Designing a minibinder against an IrrE N-terminal-like domain-containing protein

The starting design is a 69-residue helical minibinder that rests its second and third helices against strands and loops of the target, an IrrE N-terminal-like domain-containing protein. All structures and binding effects here are computed, not measured, and may be mistaken.

Target sequence (possibly one domain of the protein): MGLRVDEVPLDDDWPHGLWVPERRQIILRHGLDRITRRCVLAHELGHAHHRDMRSGFDSIDSRAERRADAFAALLLISPAEYALAEELHGPGVAGLAHALDVTPHLIRVWRGEHERKAP

Starting design: MKKEELEKAAYLLLKAVKEQKGKISKDTYRKFMEALMEIVNMAIDLGIKDPEFWKILNEIYREIKEKVQ

Folding the sequences together gives this model.
């Protein structure tokens, strides 16, 4: 066991979540709504999965951020769930985000990951 | 370490950050953030829930960010 998750009362000036690689630690802002917390945690788990070496407050590595976003989208949205949601609610990003319990940002990320791979 | 000692460390860091006039270098930013995160983690380990303590840490972060450019 090497990963810890802590929720602390950080204000709006802080990011929603931080990856602290030296401690293998995810810090989340306390009080996030359920959907935001879910997506932020999945994003920080992406950093943990990829073993990113820079702290979230010190990171400007856009490649690492894109990998963490892709990880979160693929973790939270299966192709079957997406296909059903799109059939029921149409292709609009806001409607899909609501139906799939994710942020609109992750819908856009998910689409990018699957448009290159769709036959 | 006790909560009171950690509070003193937080106020000293806040003072040090506020005493920086103008922009800070990338190296100074990193040193301030490392000190801040050490205090954050000590507060987590001690189970500090006092909202006034956390306001101090939030102010330190805001002050640091305002000096980065």
């Amino acid at each position: 066991m090497g990963l810890r998750v802590d929720e602390v009362p950080l204000d709006d000036d802080w990011p929603h979540g931080l990856w602290v690689p030296e401690r293998r630690q995810i810090i989340l802002r306390h009080g996030l709504d359920r959907i935001t917390r879910r997506c932020v945690l999945a994003h920080e788990l992406g950093h943990a999965h990829h073993r990113d070496m820079r702290s979230g407050f010190d990171s400007i590595d856009s490649r690492a951020e894109r990998r963490a976003d892709a990880f979160a989208a693929l973790l939270l949205i299966s192709p079957a769930e997406y296909a059903l949601a799109e059939e029921l609610h149409g292709p609009g990003v806001a409607g899909l985000a609501h139906a799939l319990d994710v942020t609109p940002h992750l819908i856009r990320v998910w689409r990018g990951e699957h448009e290159r791979k769709a036959p | 370490m006790k909560k009171e000692e950690l509070e003193k460390a937080a106020y000293l860091l806040l003072k040090a950050v506020k005493e920086q006039k103008g922009k800070i270098s990338k190296d100074t930013y990193r040193k301030f953030m490392e000190a801040l995160m050490e205090i954050v983690n000590m507060a987590i380990d001690l189970g500090i829930k006092d909202p006034e303590f956390w306001k101090i840490l939030n102010e330190i972060y805001r002050e640091i960010k305002e000096k980065v450019q």

In helix 2, binder Met33, Leu36 and Met37 cover the target's Trp14 and Phe57, while Ile44 lies on the target's Asp6 and Val8. Binder Glu38 and Asp45 pair with the target's Arg23 and Arg4, respectively. Helix 3 follows the target loop from Pro9 to Trp14. Each trial is compared with the reference, the best design so far.

Trial 1. What does V40L, in helix 2, do to the starting design?

Result: The modelled interface improves, and V40L is carried forward. Binder Val40 only grazes the target's Trp14 and Ile27, whereas leucine settles against Trp14. Its extra carbon probably lets it reach the indole ring.

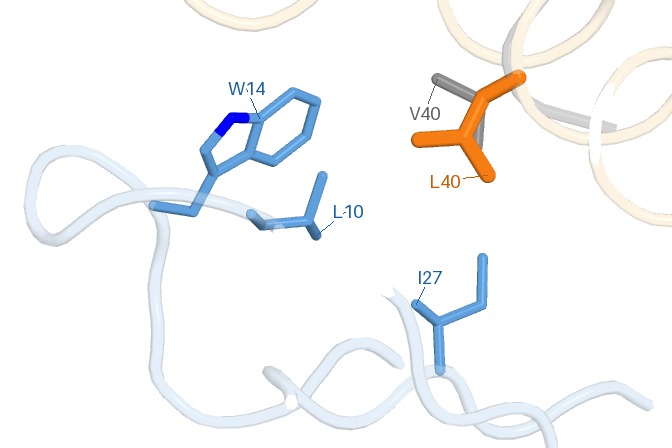
V40L beside target Leu10, Trp14 and Ile27, with the old side chain gray, the new one orange and target residues blue. Dashes in these pictures mark polar contacts in a single prediction; the text counts only contacts that most of the models share.

Trial 2. How does M37L, a turn earlier in helix 2, fare?

Result: The variant is a poorer predicted binder, so methionine stays. Binder Met37 touches both Trp14 and Phe57 of the target; leucine keeps Phe57 but exchanges Trp14 for Val20. The long, flexible methionine may span the two rings more easily than a branched chain.

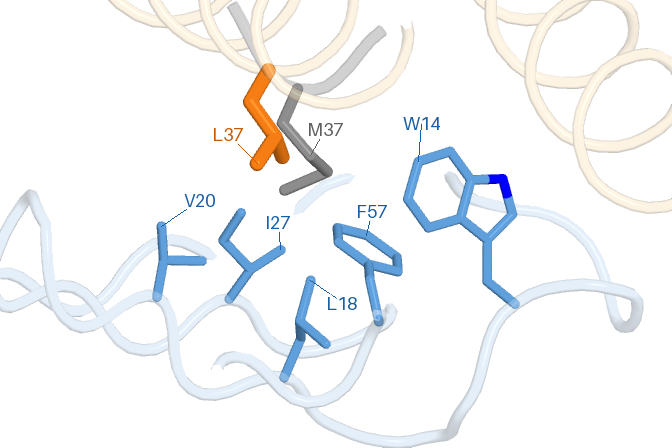
M37L with target Trp14, Leu18, Val20, Ile27 and Phe57.

Trial 3. What follows when Y61F removes a hydroxyl from helix 3?

Result: Computed binding is about the same, and the reference stands. Either ring lies against the target's Asp13 and Trp14, suggesting that the hydroxyl adds little. Binder Asn58 and Lys65 gain hydrogen bonds to the target backbone, without a clear net benefit.

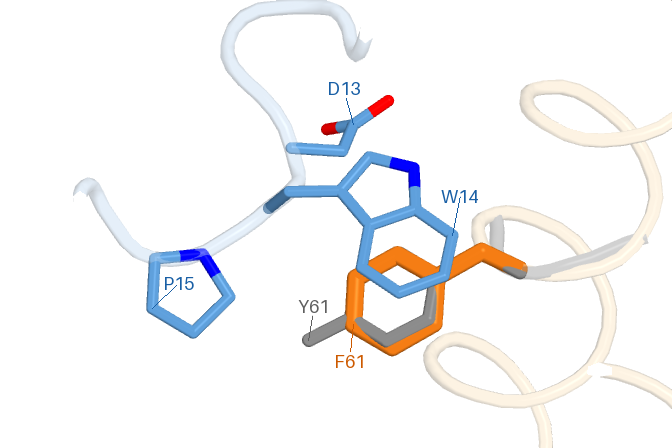
Y61F with target Asp13, Trp14 and Pro15.

Trial 4. What is the effect of R62D, the next position along?

Result: The modelled interface deteriorates sharply, and arginine is retained. Binder Arg62 forms salt bridges with the target's Asp11 and Asp13, while the variant cannot be placed reliably. Aspartate probably turns attraction to this acidic loop into repulsion.

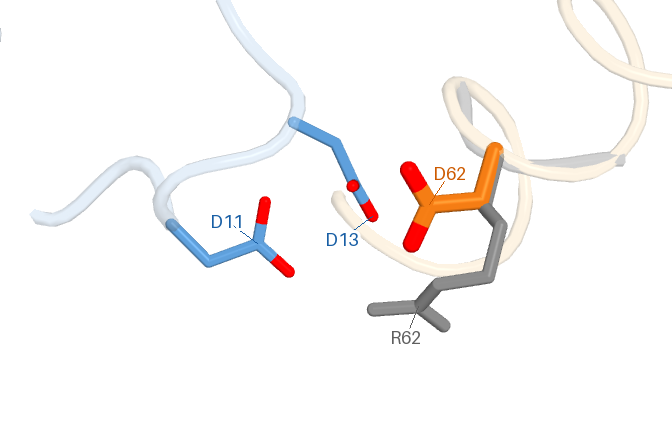
R62D, overlaid on the reference pose, with target Asp11 and Asp13.

Trial 5. How does I44L, a swap of isomers in helix 2, compare?

Result: Computed binding goes down, and the edit is dropped. Both side chains rest on Asp6 and Val8 in a target strand, so the contacts do not explain the difference. Isoleucine's branching may simply fit this surface better.

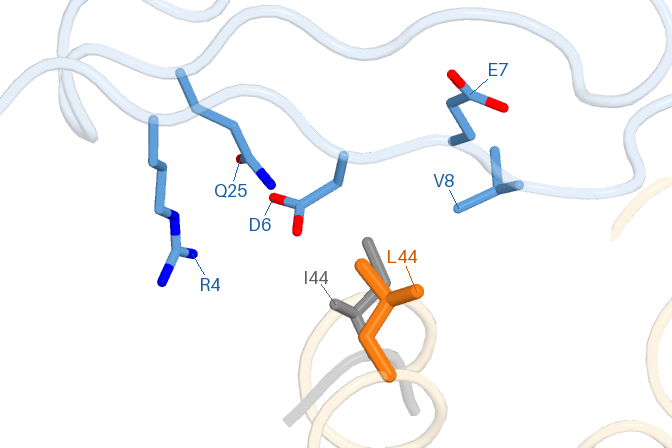
I44L with target Arg4, Asp6, Glu7, Val8 and Gln25.

Trial 6. What happens with K26E/L40A/N41D, all in helix 2?

Result: This is a far poorer predicted binder, and all three edits are discarded. In the reference, binder Lys26 has no lasting target contact, Leu40 lies on the target's Trp14, and Asn41 touches the target's Arg23 and hydrogen-bonds to its Gln25. The variant has no dependable pose. Lost packing at position 40 is a plausible cause, but no edit can be singled out.

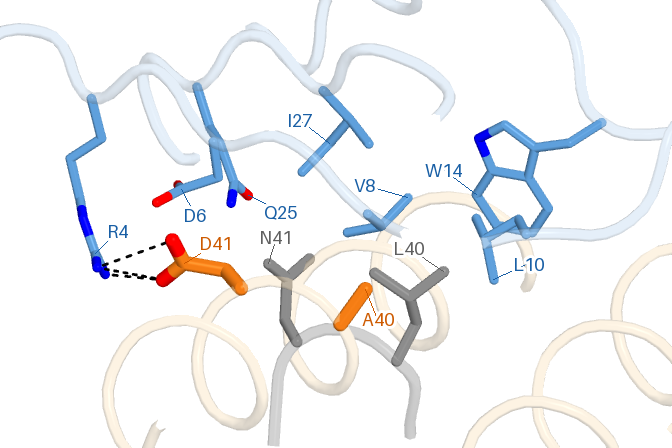
N41D and L40A with target Arg4, Asp6, Val8, Leu10, Trp14, Gln25 and Ile27.

Trial 7. What comes of Y61K, which trades a ring for a charged chain?

Result: Computed binding goes up, and Y61K joins V40L in the reference. Like tyrosine, lysine lies against the target's Asp13 and Trp14, but it adds a hydrogen bond to the Asp13 backbone. Its long stem seems to replace the ring's packing while its positive tip suits the acidic loop. Elsewhere, binder Lys65 gains a salt bridge to target Asp13, and binder Ile44 reaches target Ile27.

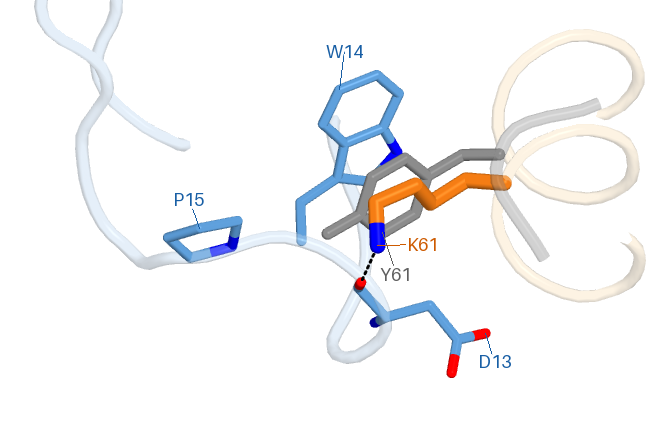
Y61K with target Asp13, Trp14 and Pro15.

Trial 8. How does the design respond to I44M?

Result: The modelled interface deteriorates greatly, so isoleucine stays. Methionine keeps the target's Asp6 and Val8 but misses Ile27. Binder Met37 also leaves target Leu18, and binder Asn41 loses a hydrogen bond to target Arg23. New contacts, including a salt bridge from binder Arg30 to target Asp58, apparently do not compensate.

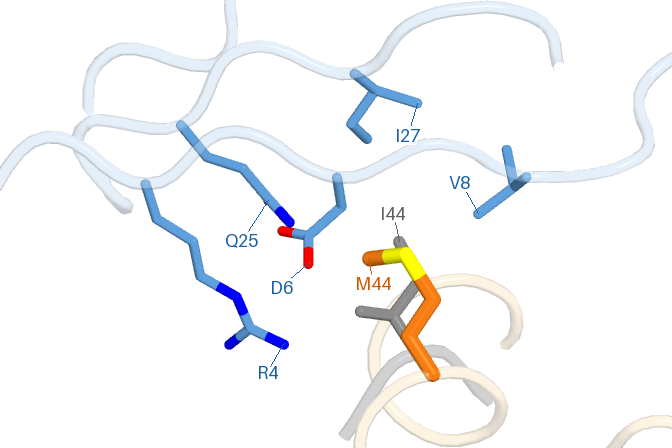
I44M with target Arg4, Asp6, Val8, Gln25 and Ile27.

Trial 9. What does I56T, in helix 3, change?

Result: Predicted binding holds roughly level, and the edit is not adopted. Neither side chain engages the target steadily, which may explain the tolerance. Binder Leu57 gains contact with target Trp14, while binder Asn41 loses its hydrogen bonds to target Arg23 and Gln25.

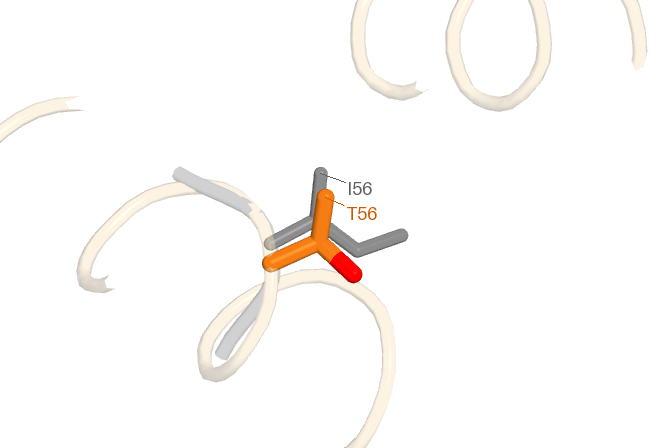
I56T, with no target residue near enough to be drawn.

Trial 10. Where does K61S leave the design?

Result: Computed binding falls steeply, and lysine remains. Binder Lys61 lies along the target's Asp13 and Trp14; with serine, the binder's placement is uncertain. Serine is uncharged and probably too short to provide the packing that lysine and the aromatic rings share.

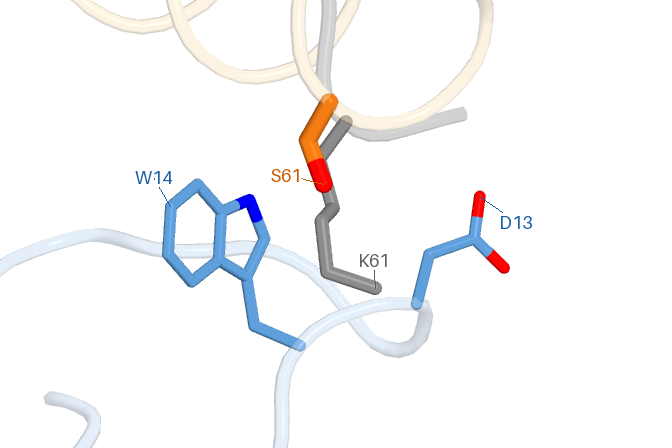
K61S with target Asp13 and Trp14.

Trial 11. How does D45Y, late in helix 2, turn out?

Result: The variant is a much poorer predicted binder and is set aside. In this reference, binder Asp45 forms salt bridges with the target's Arg4 and Arg23, whereas tyrosine finds no stable partner. Neighboring binder Ile44 also loses target Ile27. A negative charge appears important beside these arginines.

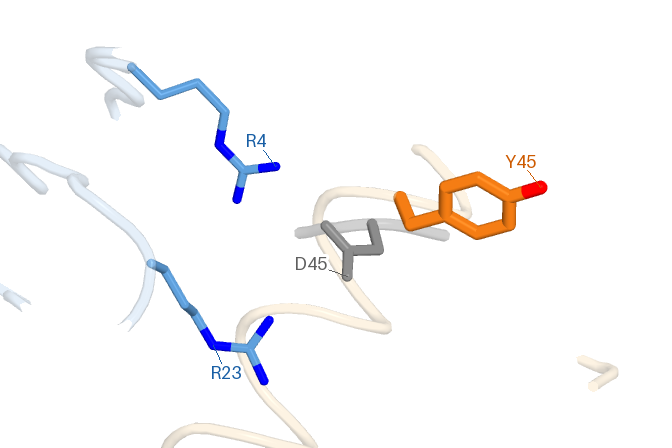
D45Y with target Arg4 and Arg23.

Trial 12. What is the combined effect of A9I/L12G/N41F?

Result: The variant is a better predicted binder, and all three edits enter the reference. Binder positions 9 and 12, in helix 1, have no steady contact with the target before or after. At position 41, phenylalanine gives up asparagine's hydrogen bonds to target Arg23 and Gln25 and packs against target Val20, Arg23 and Ile27. Covering this largely nonpolar patch could account for the gain, but no variant separates the edits.

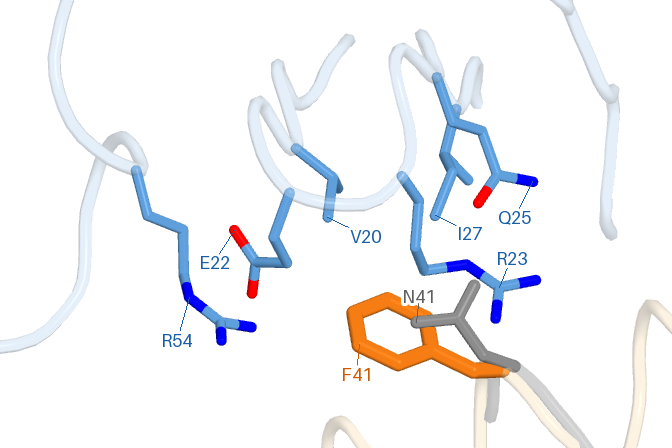
N41F with target Val20, Glu22, Arg23, Gln25, Ile27 and Arg54.

Trial 13. What does I44K do in this reference?

Result: Computed binding drops a long way, and the edit is rejected. Binder Ile44 sits on the target's Asp6, Val8 and Ile27, while the lysine variant yields no trustworthy arrangement. Although Asp6 is acidic, the site seems to prefer a compact hydrocarbon to a long, charged chain.

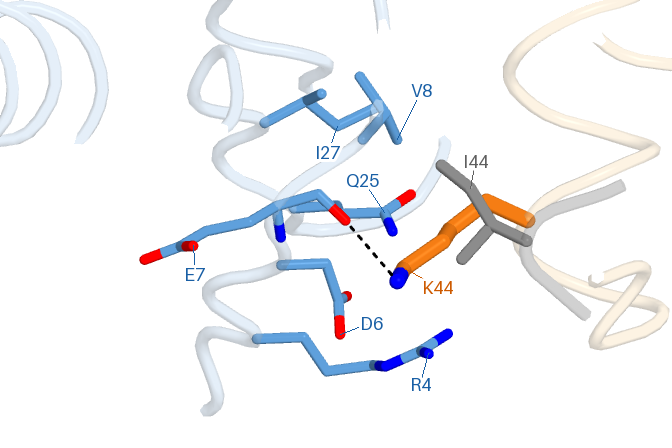
I44K with target Arg4, Asp6, Glu7, Val8, Gln25 and Ile27.

Trial 14. How does I44M fare with binder Phe41 now nearby?

Result: The modelled interface deteriorates, though by less than in trial 8, and isoleucine is kept. This time methionine holds the target's Val8 and Ile27 but loses Asp6, and binder Leu40 slips off Ile27. In neither setting does methionine reproduce isoleucine's contacts, which suggests a shape preference.

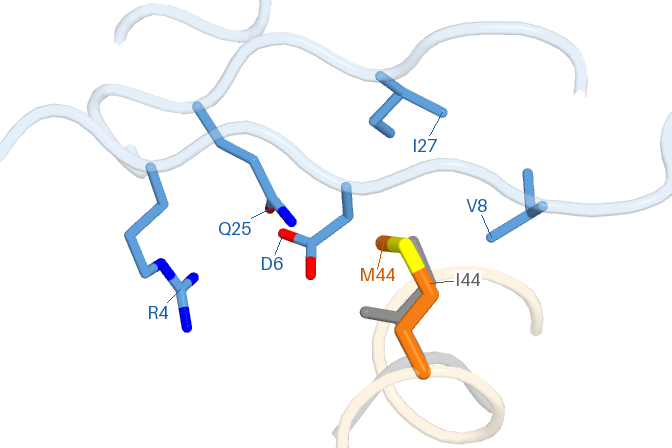
I44M with target Arg4, Asp6, Val8, Gln25 and Ile27.

Trial 15. What follows the charge reversal K61E?

Result: Computed binding goes down sharply, leaving the reference unchanged. Glutamate still touches the target's Trp14, but it lacks lysine's hydrogen bond to the Asp13 backbone and brings negative charge close to target Asp11 and Asp13. Repulsion is the likely cause, and binder Tyr29, Leu40 and Leu57 lose packing contacts too.

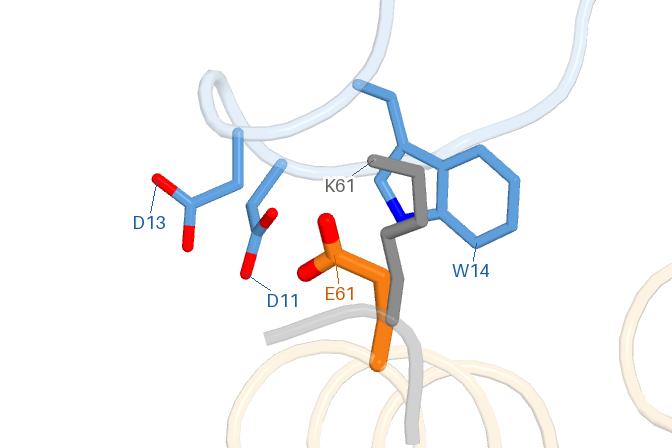
K61E with target Asp11, Asp13 and Trp14.

Trial 16. What is the outcome of R30K, early in helix 2?

Result: The modelled interface is about as good as before, and arginine stays. Binder Arg30 pairs with the target's Asp58, whereas lysine makes no persistent contact. That salt bridge therefore seems to contribute little.

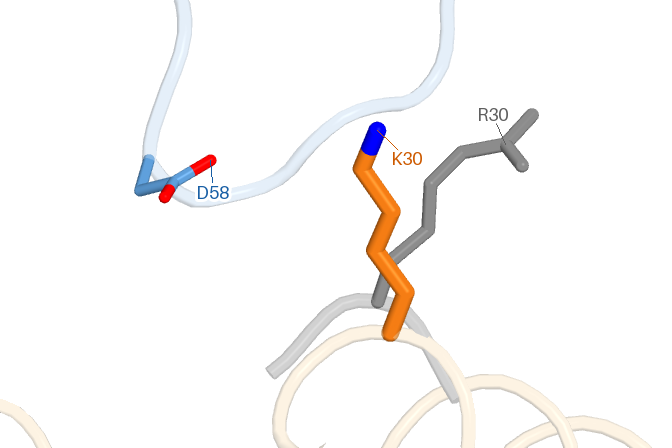
R30K with target Asp58.

Trial 17. How does L57M, in helix 3, compare?

Result: Computed binding hardly moves, and the edit is not carried forward. Binder Leu57 rests against the target's Trp14, which methionine only brushes. This contact may be secondary, since other binder residues also cover the ring.

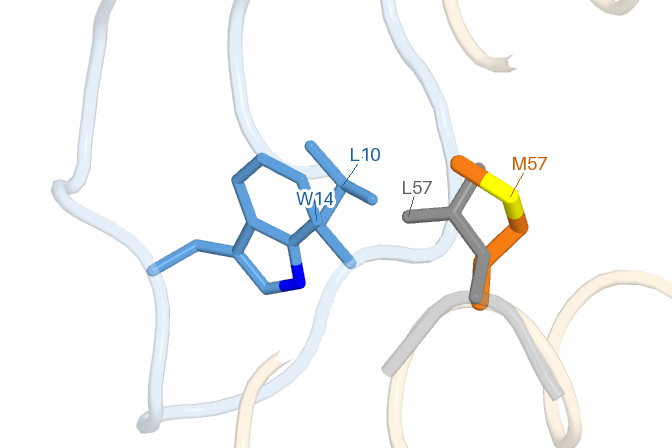
L57M with target Leu10 and Trp14.

The best design overall comes from trial 12 and carries A9I/L12G/V40L/N41F/Y61K. It is a far better predicted binder than the starting design, and its interface is modelled with confidence.

Final design: MKKEELEKIAYGLLKAVKEQKGKISKDTYRKFMEALMEILFMAIDLGIKDPEFWKILNEIKREIKEKVQ

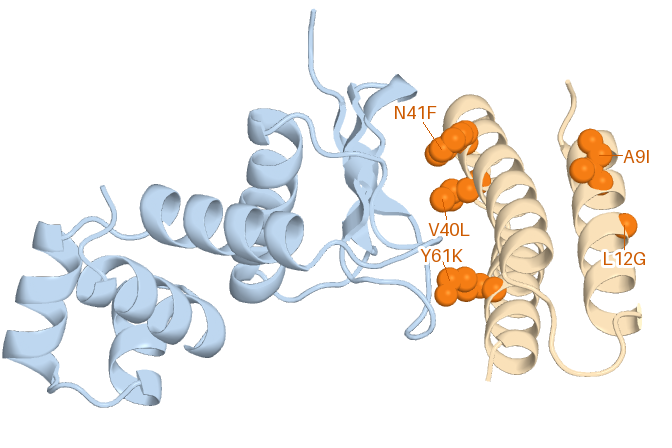
The final complex, with the target pale blue, the binder pale orange and side chains that differ from the start as orange spheres.

The predictions favor a nonpolar face on helix 2 over the target's Trp14, Phe57 and neighboring strands. They prefer methionine to leucine at binder position 37, leucine to valine at 40, and isoleucine to leucine, methionine or lysine at 44. Phenylalanine at 41 fits as well, though its benefit is not isolated. Binder Tyr29, Met33, Leu36, Trp54 and Asn58 contact the target in both the starting and final designs but are untested.

Around this face, the predictions favor complementary charges: binder Asp45 beside the target's Arg4 and Arg23, and binder Lys61 and Arg62 beside the loop carrying Asp11 and Asp13. Binder positions 30, 56 and 57 tolerate the edits tried. The changes to avoid, on these predictions, are an acidic residue at 61 or 62, a very short side chain at 61, and exchanging the acid at 45 for a neutral ring.